# A nanobody against an oomycete dynein light chain

The starting nanobody rests against a mostly helical face of its target, a dynein light chain from Oomycota. CDR1 and CDR2 cover a hydrophobic patch and the acidic residues beside it, while CDR3 reaches a neighbouring loop. All structures and binding effects here are computed, and only experiments could confirm them.

Target sequence: MPTDTCYDFPLLKDEVNVIVQDAVRSVLEGNVYENTKANDWVNMVTNACIEDLKRLCPNFKYIVTCFIRQRKGAGVEIGSGTYWDERSDGSCTVQWENATIATVLYVYGLAI

Starting nanobody: EVQLVESGGGLVQAGGSLRLSCVASGITIERNQLAWYRQPPGNERDWVATILRSYTSYADSVKGRFTVSRDNAKNTLYLQMNSLEPEDTATYYCWDNRRKIWGQGTLVTVSS

The predicted pose of the binder on its target:
């Protein structure tokens, strides 16, 4: 059953973090970076996140952005801008890495 | 201890159908990336299909003919194989990506 937290995305951050970490680990844990597989990994992670987020709370439009890179010390800078309802809409950033893979997930939830 | 046990292999005529099962213990299949591979006689193992949540993907050679699915209550992975061809003759293996664990395999022979 949905709760009052299902209408204000900022109140879901702990649950979102758990969902995203589980999705990332289910795809990437134990893997070594392979450039030829990275696109498939992105698709798998984002699909798993969206599926689980819809079951958690169907009252949001979700955008999941997944960045996967090789851990070689190269820098990257990622930014975003938003114009939304500060109470109901929000975002969550989740990082995960192993010895050769670094990933960042941005989840945006916009109330319907 | 994680174990994967395949069953359902056998001899089938070309054009026929067969359903393979992979019973998992020590892990739950609902959250894990699982795959089917096959090893034709005298050859290396080839990827067949992958499942994670509702996300599925298939090798080009089996698209439209094979379907991977799962039953979470029985902790069992399935491979439904339709329109079988002699080239599908192989030992079929279940694979757990996170732990890098194989099942023992089940032989499928497709006769012309």
């Amino acid at each position: 059953m949905p709760t009052d937290t299902c209408y204000d995305f900022p109140l879901l951050k702990d649950e979102v973090n758990v969902i995203v970490q589980d999705a990332v680990r289910s795809v990437l844990e134990g893997n070594v970076y392979e450039n030829t597989k990275a696109n498939d990994w992105v698709n798998m992670v984002t699909n798993a996140c969206i599926e689980d987020l819809k079951r958690l709370c169907p009252n949001f439009k979700y955008i999941v952005t997944c960045f996967i890179r090789q851990r070689k010390g190269a820098g990257v800078e990622i930014g975003s801008g938003t114009y939304w309802d500060e109470r109901s809409d929000g975002s969550c950033t989740v990082q995960w890495e192993n010895a050769t893979i670094a990933t960042v997930l941005y989840v945006y939830g916009l109330a319907i | 201890e994680v174990q994967l046990v395949e069953s359902g292999g056998g001899l089938v005529q070309a054009g026929g159908s067969l359903r393979l099962s992979c019973v998992a213990s020590g892990i739950t299949i609902e959250r894990n990336q699982l795959a089917w591979y096959r090893q034709p006689p005298g050859n290396e193992r080839d990827w067949v299909a992958t499942i994670l949540r509702s996300y599925t993907s298939y090798a080009d050679s089996v698209k439209g003919r094979f379907t991977v699915s799962r039953d979470n209550a029985k902790n069992t992975l399935y491979l439904q194989m339709n329109s079988l061809e002699p080239e599908d003759t192989a030992t079929y293996y279940c694979w757990d990506n996170r732990r890098k664990i194989w099942g023992q395999g089940t032989l499928v022979t497709v006769s012309s």

Numbering runs sequentially along each chain, without an antibody scheme. The binder's L52 lies against target S26, M44 and A48, and its Q33 and Y55 also touch that methionine. Binder R31 and R53 form salt bridges with target D22 and D52. Each design modifies the baseline, the best design so far.

## CDR2 and the helical face

What happens if R53L puts a hydrophobic side chain in place of a CDR2 arginine? The modelled interaction gets much weaker. The arginine paired with target D22 and D52 and leaned on A48, whereas the leucine design finds no reliable placement. Losing a positive charge beside acidic residues is a plausible cause.

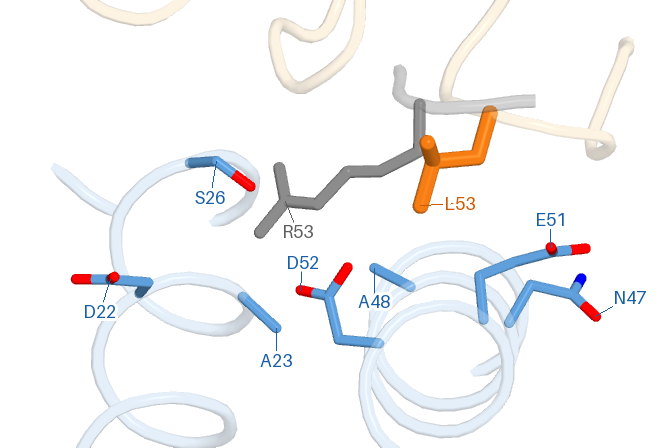
R53L near target D22, A48 and D52, with the old side chain in gray, the new one in orange and target residues in blue. The close-ups each come from a single predicted structure, whose polar contacts are dashed; the text counts only contacts that most of the models share.

What about adding a charge next door, with L52K? This is predicted to impair binding severely. Leucine covered target S26, M44 and A48, and with lysine the binding geometry becomes uncertain. Burying a charge against this largely nonpolar surface is probably costly.

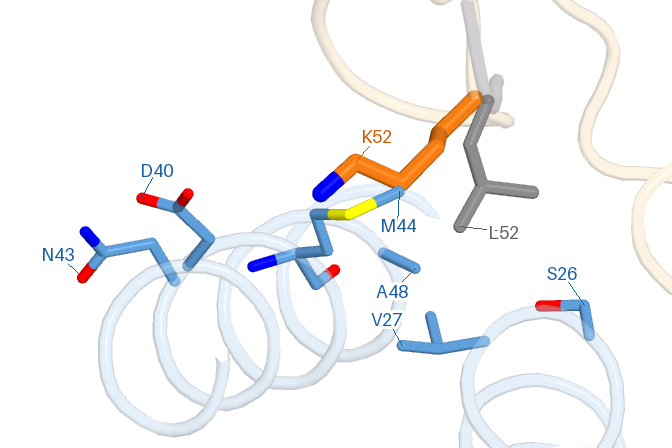
L52K, laid onto the earlier pose, near target S26, M44 and A48.

Suppose CDR2 gains a ring in one place and loses one in another, as in L52Y+Y55N? The result is a poorer predicted binder. Y52 adds contact with target V27, and N55 keeps target M44 while hydrogen bonding to N47. Binder R53 gains a salt bridge to target E51, but the binder's Q33, R53 and R98 each lose some packing. Neither change can be blamed separately.

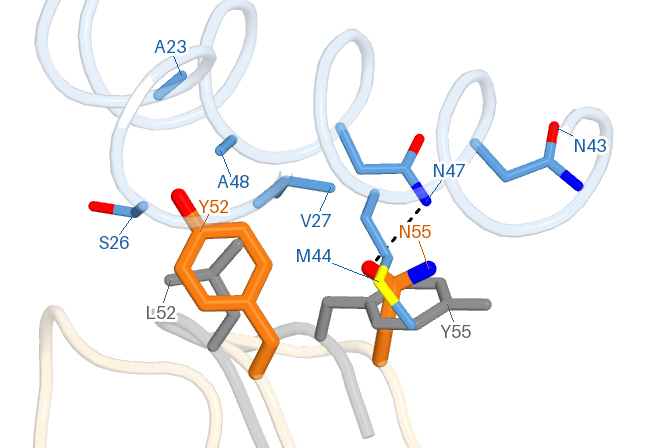
L52Y+Y55N beside target V27, M44, N47 and A48.

## CDR3 and the target loop

Does it matter if N97H brings a histidine into CDR3? Predicted binding stays about the same, so the starting design remains the baseline. Histidine keeps the hydrogen bond to target N31 and adds one to the backbone of E29. Meanwhile, binder R98 lets go of target E29 and binder K100 loses its bond to target N31, which may cancel the gain.

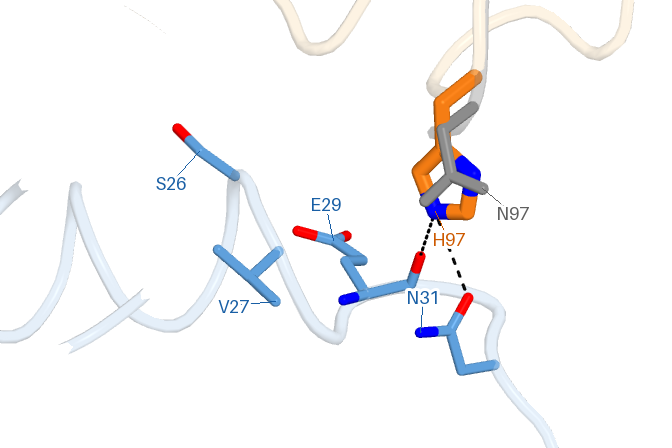
N97H beside target S26, V27, E29 and N31.

## The hydrophobic patch and its polar rim

How does CDR2 take to L52F+S54T? The pair is predicted to improve binding and becomes the baseline. Phenylalanine retains leucine's contacts and extends to target V27. Threonine gives up serine's backbone hydrogen bond to target E51, but still bonds to that residue, packs against it and also bonds to N47. Binder Y55 gains a hydrogen bond to target D40, though some packing is lost elsewhere. Fuller coverage of the helices may explain the gain, which could come from either change.

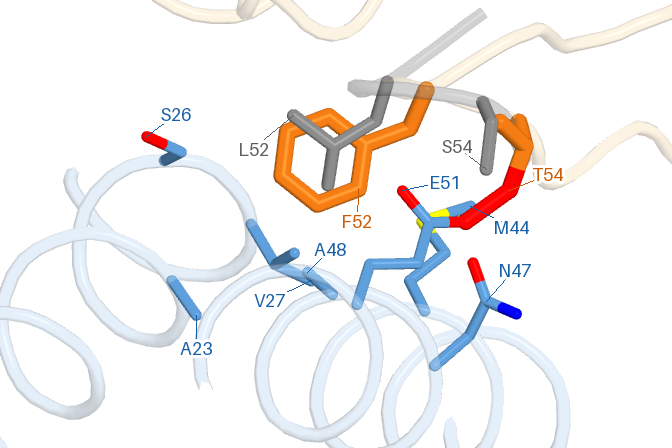
L52F+S54T among target V27, M44, N47, A48 and E51.

What follows from a larger ring and a new acid, F52W+Y55E? Predicted binding falls sharply, and no dependable complex emerges. F52 fitted over the hydrophobic patch, while Y55 bonded to target D40 and lay against N43 and M44. Tryptophan may be too bulky, glutamate may be repelled by D40, or both.

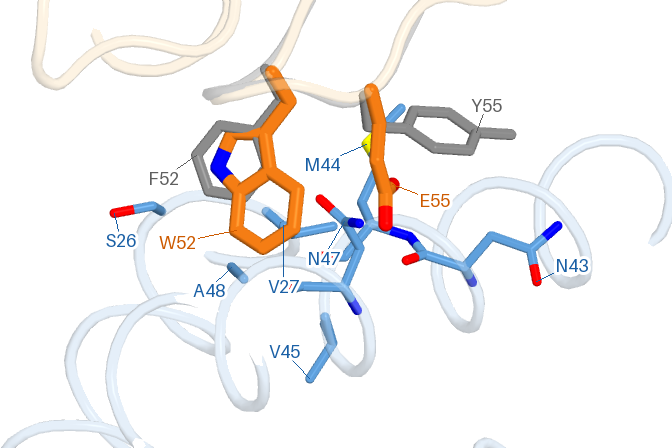
F52W+Y55E, laid onto the earlier pose, near target V27, N43, M44 and A48.

And if Q33L makes a CDR1 position nonpolar? The modelled interaction is essentially unchanged, and the baseline keeps glutamine. Leucine replaces a hydrogen bond to the backbone of target V27 with packing against that residue, and still touches M44. Binder N97 picks up a bond to the backbone of target S26. The exchange appears to be an even one.

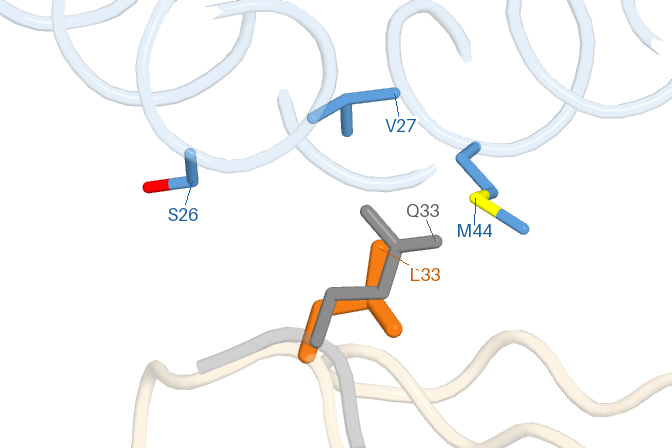
Q33L beside target S26, V27 and M44.

Can the positive charge in CDR2 move along by one residue, through R53F+T54K? This design is a far poorer predicted binder, with no trustworthy docking arrangement. Phenylalanine cannot reproduce arginine's salt bridges to target D22 and D52. Lysine may also be too long to replace threonine's close hydrogen bonds to target N47 and E51.

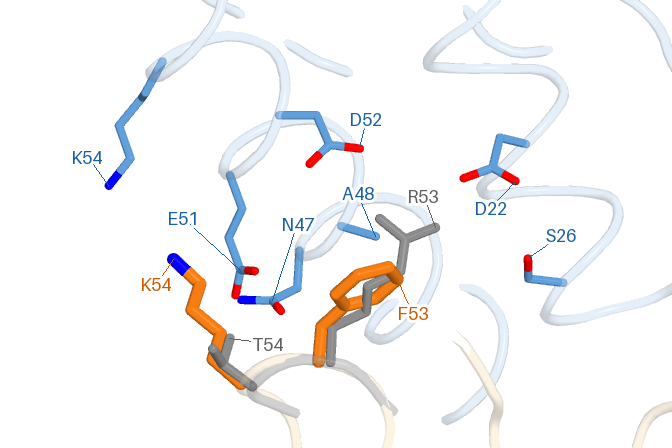
R53F+T54K, laid onto the earlier pose, near target D22, N47, E51 and D52.

What is a tyrosine hydroxyl worth, judging by Y55F? Predicted binding hardly moves, and the change is not kept. The hydrogen bond to target D40 disappears, but the ring sits against D40, N43 and M44. This suggests that aromatic packing is enough here.

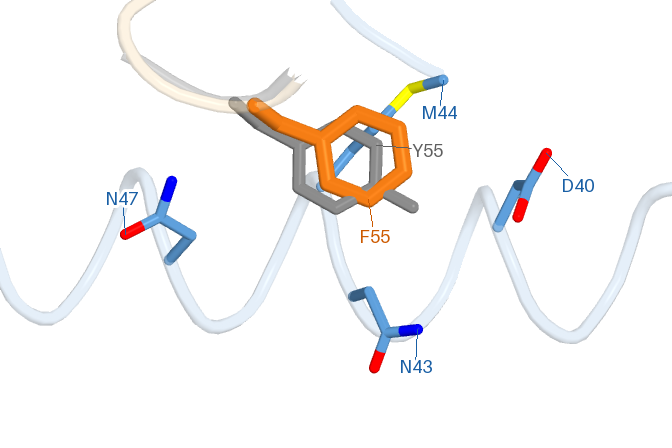
Y55F against target D40, N43 and M44.

How about Y55R+K100G, which alters CDR2 and CDR3 together? It is predicted to diminish binding greatly, leaving the nanobody's position unresolved. Arginine could in principle pair with target D40, but it replaces the ring that covered N43 and M44. Glycine removes the side chain of a residue that met target G30 and N31. Either loss could be responsible.

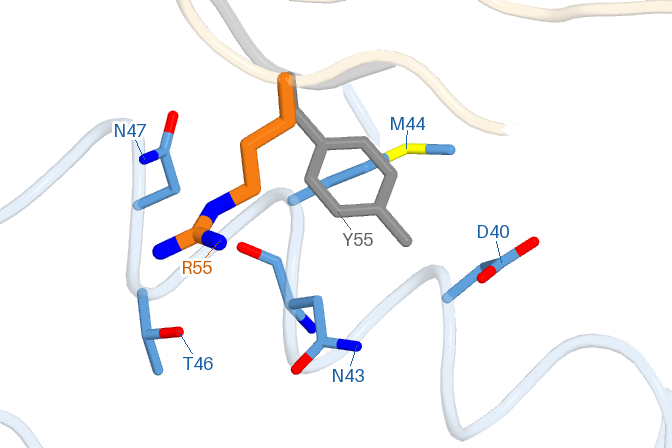
Y55R, laid onto the earlier pose, near target D40, N43 and M44.

What do a rigid proline and a flexible methionine do to CDR2 in T50P+F52M? The modelled interaction gets far weaker, and no convincing fit is found. T50 touched target M44, and F52 spanned target S26, V27, M44 and A48. Methionine may cover that patch less well, or proline may disturb the backbone; this design alone cannot tell us which.

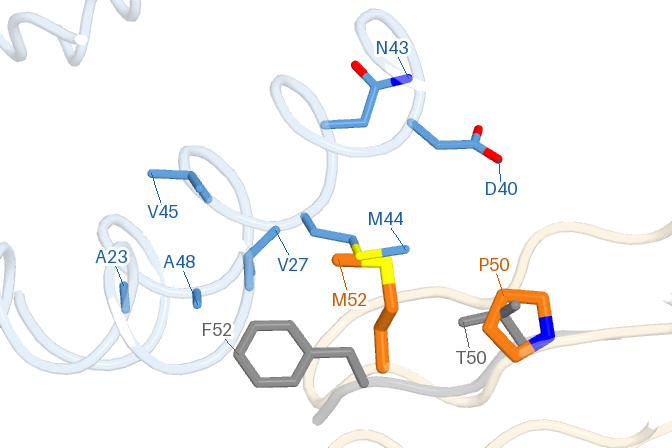
T50P+F52M, laid onto the earlier pose, near target V27, D40, M44 and A48.

Suppose a lysine enters CDR2 as another leaves CDR3, in Y55K+K100L? Binding is predicted to suffer badly, again without a settled complex. The design gives up the tyrosine at target D40, N43 and M44, along with the lysine that bonded to target N31. As with Y55R+K100G, the effects of the two positions are entangled.

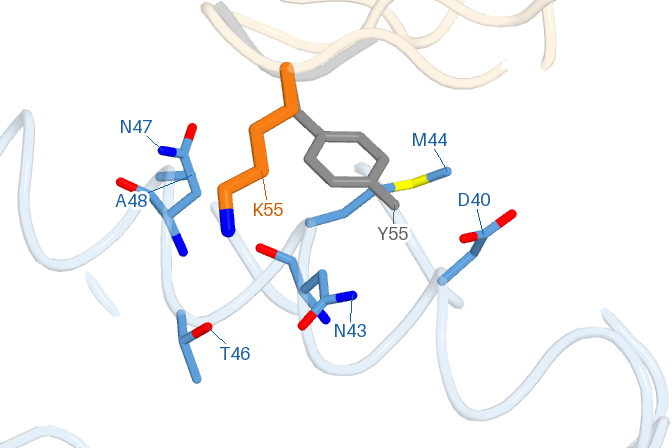
Y55K, laid onto the earlier pose, near target D40, M44 and N47.

Where does R31K+S57Y lead, keeping a charge in CDR1 and adding bulk to CDR2? It gives a much poorer predicted binder whose placement is uncertain. R31 paired with target D22 and D52, though close to the positive target R55, and S57 hydrogen bonded to target D40. Tyrosine may crowd the serine's site, or lysine may bridge the acids less well.

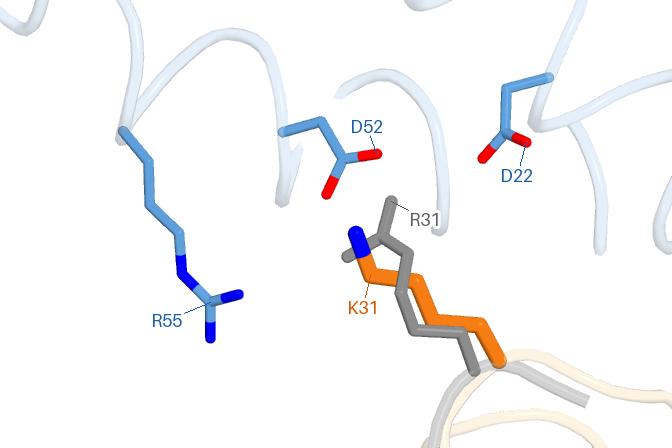
R31K near target D22, D52 and R55.

## The base of CDR2, the framework and CDR1

What does T50P do by itself? It is predicted to boost binding greatly and joins the baseline. Proline touches target M44 just as threonine did, and the new contacts arise in the framework. Binder Y37 hydrogen bonds to target K37, while binder W47 rests on that lysine and bonds to target D40. Proline may adjust the local shape so that the framework can settle onto the target. In hindsight, F52M is the likelier liability in T50P+F52M.

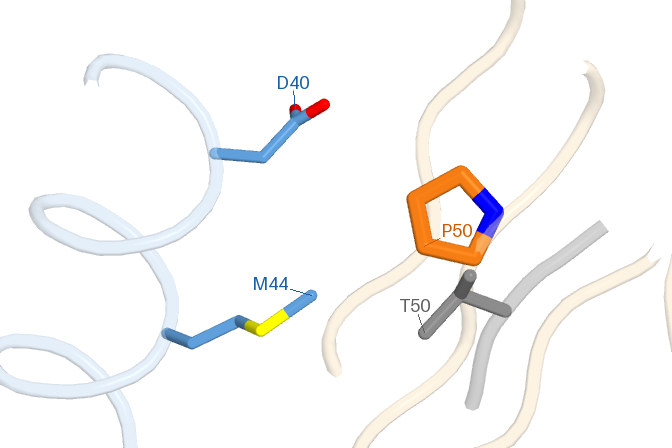
T50P beside target D40 and M44.

What if CDR1 trades its arginine and glutamine for glycine and leucine, with R31G+Q33L? The modelled interaction gets stronger, and both changes are carried forward. G31 makes no lasting contact, giving up a salt bridge to target D52 but also removing a positive charge near target R55. L33 nestles against target V27 and M44, and binder R53 gains packing and a salt bridge with target E51. Since Q33L alone was neutral, relief of repulsion may contribute, although that comparison used an earlier baseline.

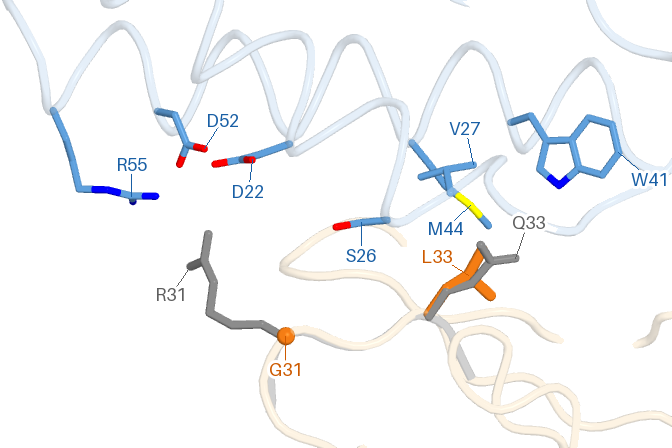
R31G+Q33L near target V27, M44, D52 and R55.

How does the interface respond to the larger side chains of L33Y+P50L? Predicted binding is about level, so the baseline stands. Y33 keeps target V27 and M44 and adds a hydrogen bond to W41, while L50 touches target D40 as well as M44. Against that, binder W47 loses its bond to target D40, T54 its bond to target N47, and R53 its packing on target E51. Proline is apparently not the only workable residue at position 50.

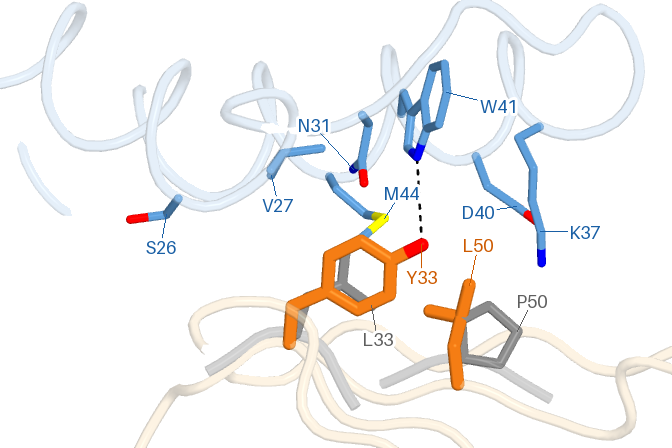
L33Y+P50L among target V27, D40, W41 and M44.

## CDR2 from the acidic patch to its base

What comes of R53H+W95Y, in CDR2 and CDR3? The pair is predicted to impair binding heavily. In this baseline R53 forms salt bridges with target E51 and D52, whereas the shorter, mostly neutral histidine only touches A48. Neither residue at binder position 95 makes steady target contact. The lost charge pairing is therefore the likelier cause, though an indirect effect of W95Y remains possible.

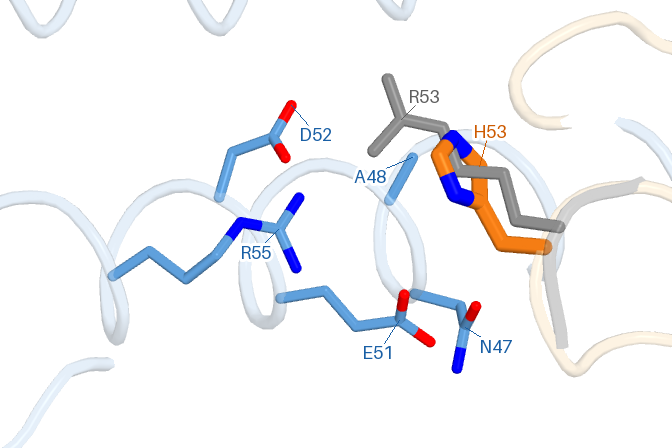
R53H near target A48, E51, D52 and R55.

Can a long but uncharged side chain stand in, as in R53M? The modelled interaction gets weaker. Methionine preserves the packing against target A48 and E51 but loses the salt bridges to E51 and D52. This single change suggests that arginine's charge is useful here, even with target R55 nearby.

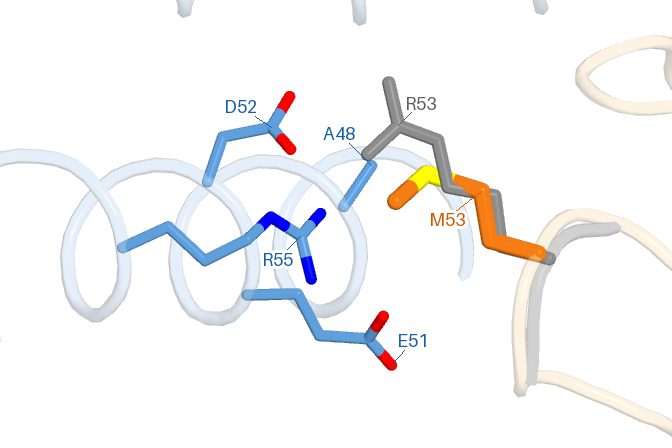
R53M beside target A48, E51, D52 and R55.

And what if P50T restores the original threonine in this setting? Predicted binding drops steeply. Contact with target M44 survives, but binder Y37 loses its bond to target K37, and binder W47 loses its packing on that lysine and its bond to target D40. These are the contacts that arrived with proline, supporting the idea that position 50 acts through the framework.

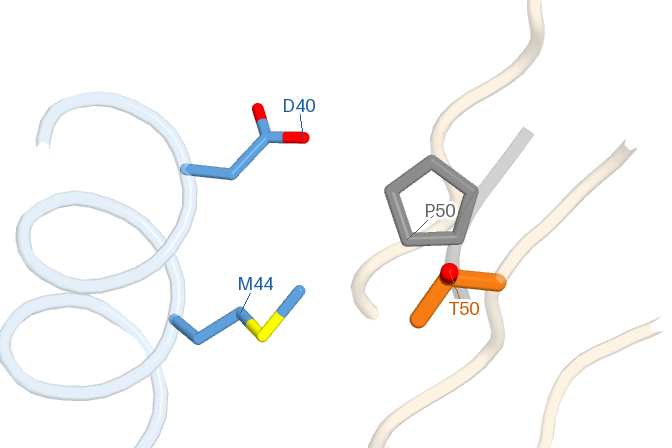
P50T beside target D40 and M44.

## The interface as a whole

The best design carries R31G+Q33L+T50P+L52F+S54T and is a far better predicted binder than the start, with a confidently modelled interface.

Final nanobody: EVQLVESGGGLVQAGGSLRLSCVASGITIEGNLLAWYRQPPGNERDWVAPIFRTYTSYADSVKGRFTVSRDNAKNTLYLQMNSLEPEDTATYYCWDNRRKIWGQGTLVTVSS

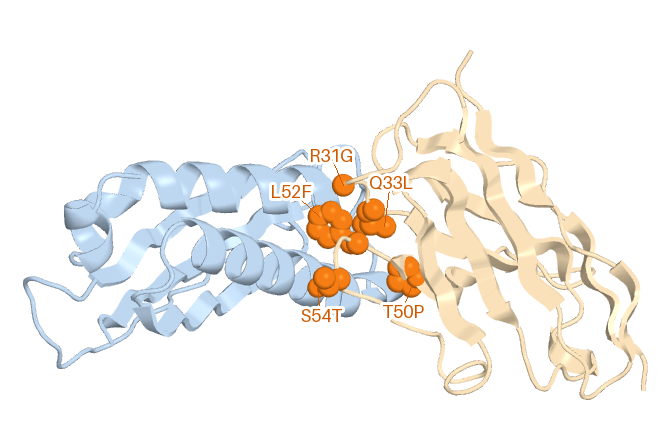
The final complex, with the target in pale blue, the binder in pale orange and side chains that differ from the start as orange spheres.

The predictions favor nonpolar cover over target V27, M44 and A48, supplied by binder F52 with L33 and P50 beside it. Position 33 is fairly tolerant. At position 50, proline is strongly preferred to threonine, apparently because it lets framework Y37 and W47 engage target K37 and D40.

Around that patch, they favor arginine at binder position 53 for target E51 and D52, a small hydrogen-bonding residue at 54, and tyrosine or phenylalanine at 55. Binder S57 bonds to target D40, and the binder's N97 and K100 hold the target loop. Position 31, near target R55, can do without its positive charge.

The clearest things to avoid are lysine at 52, an uncharged residue at 53 and threonine at 50. Methionine or tryptophan at 52, a charge at 55, bulk at 57 and the loss of K100 also look unfavorable, though each was seen only alongside another change.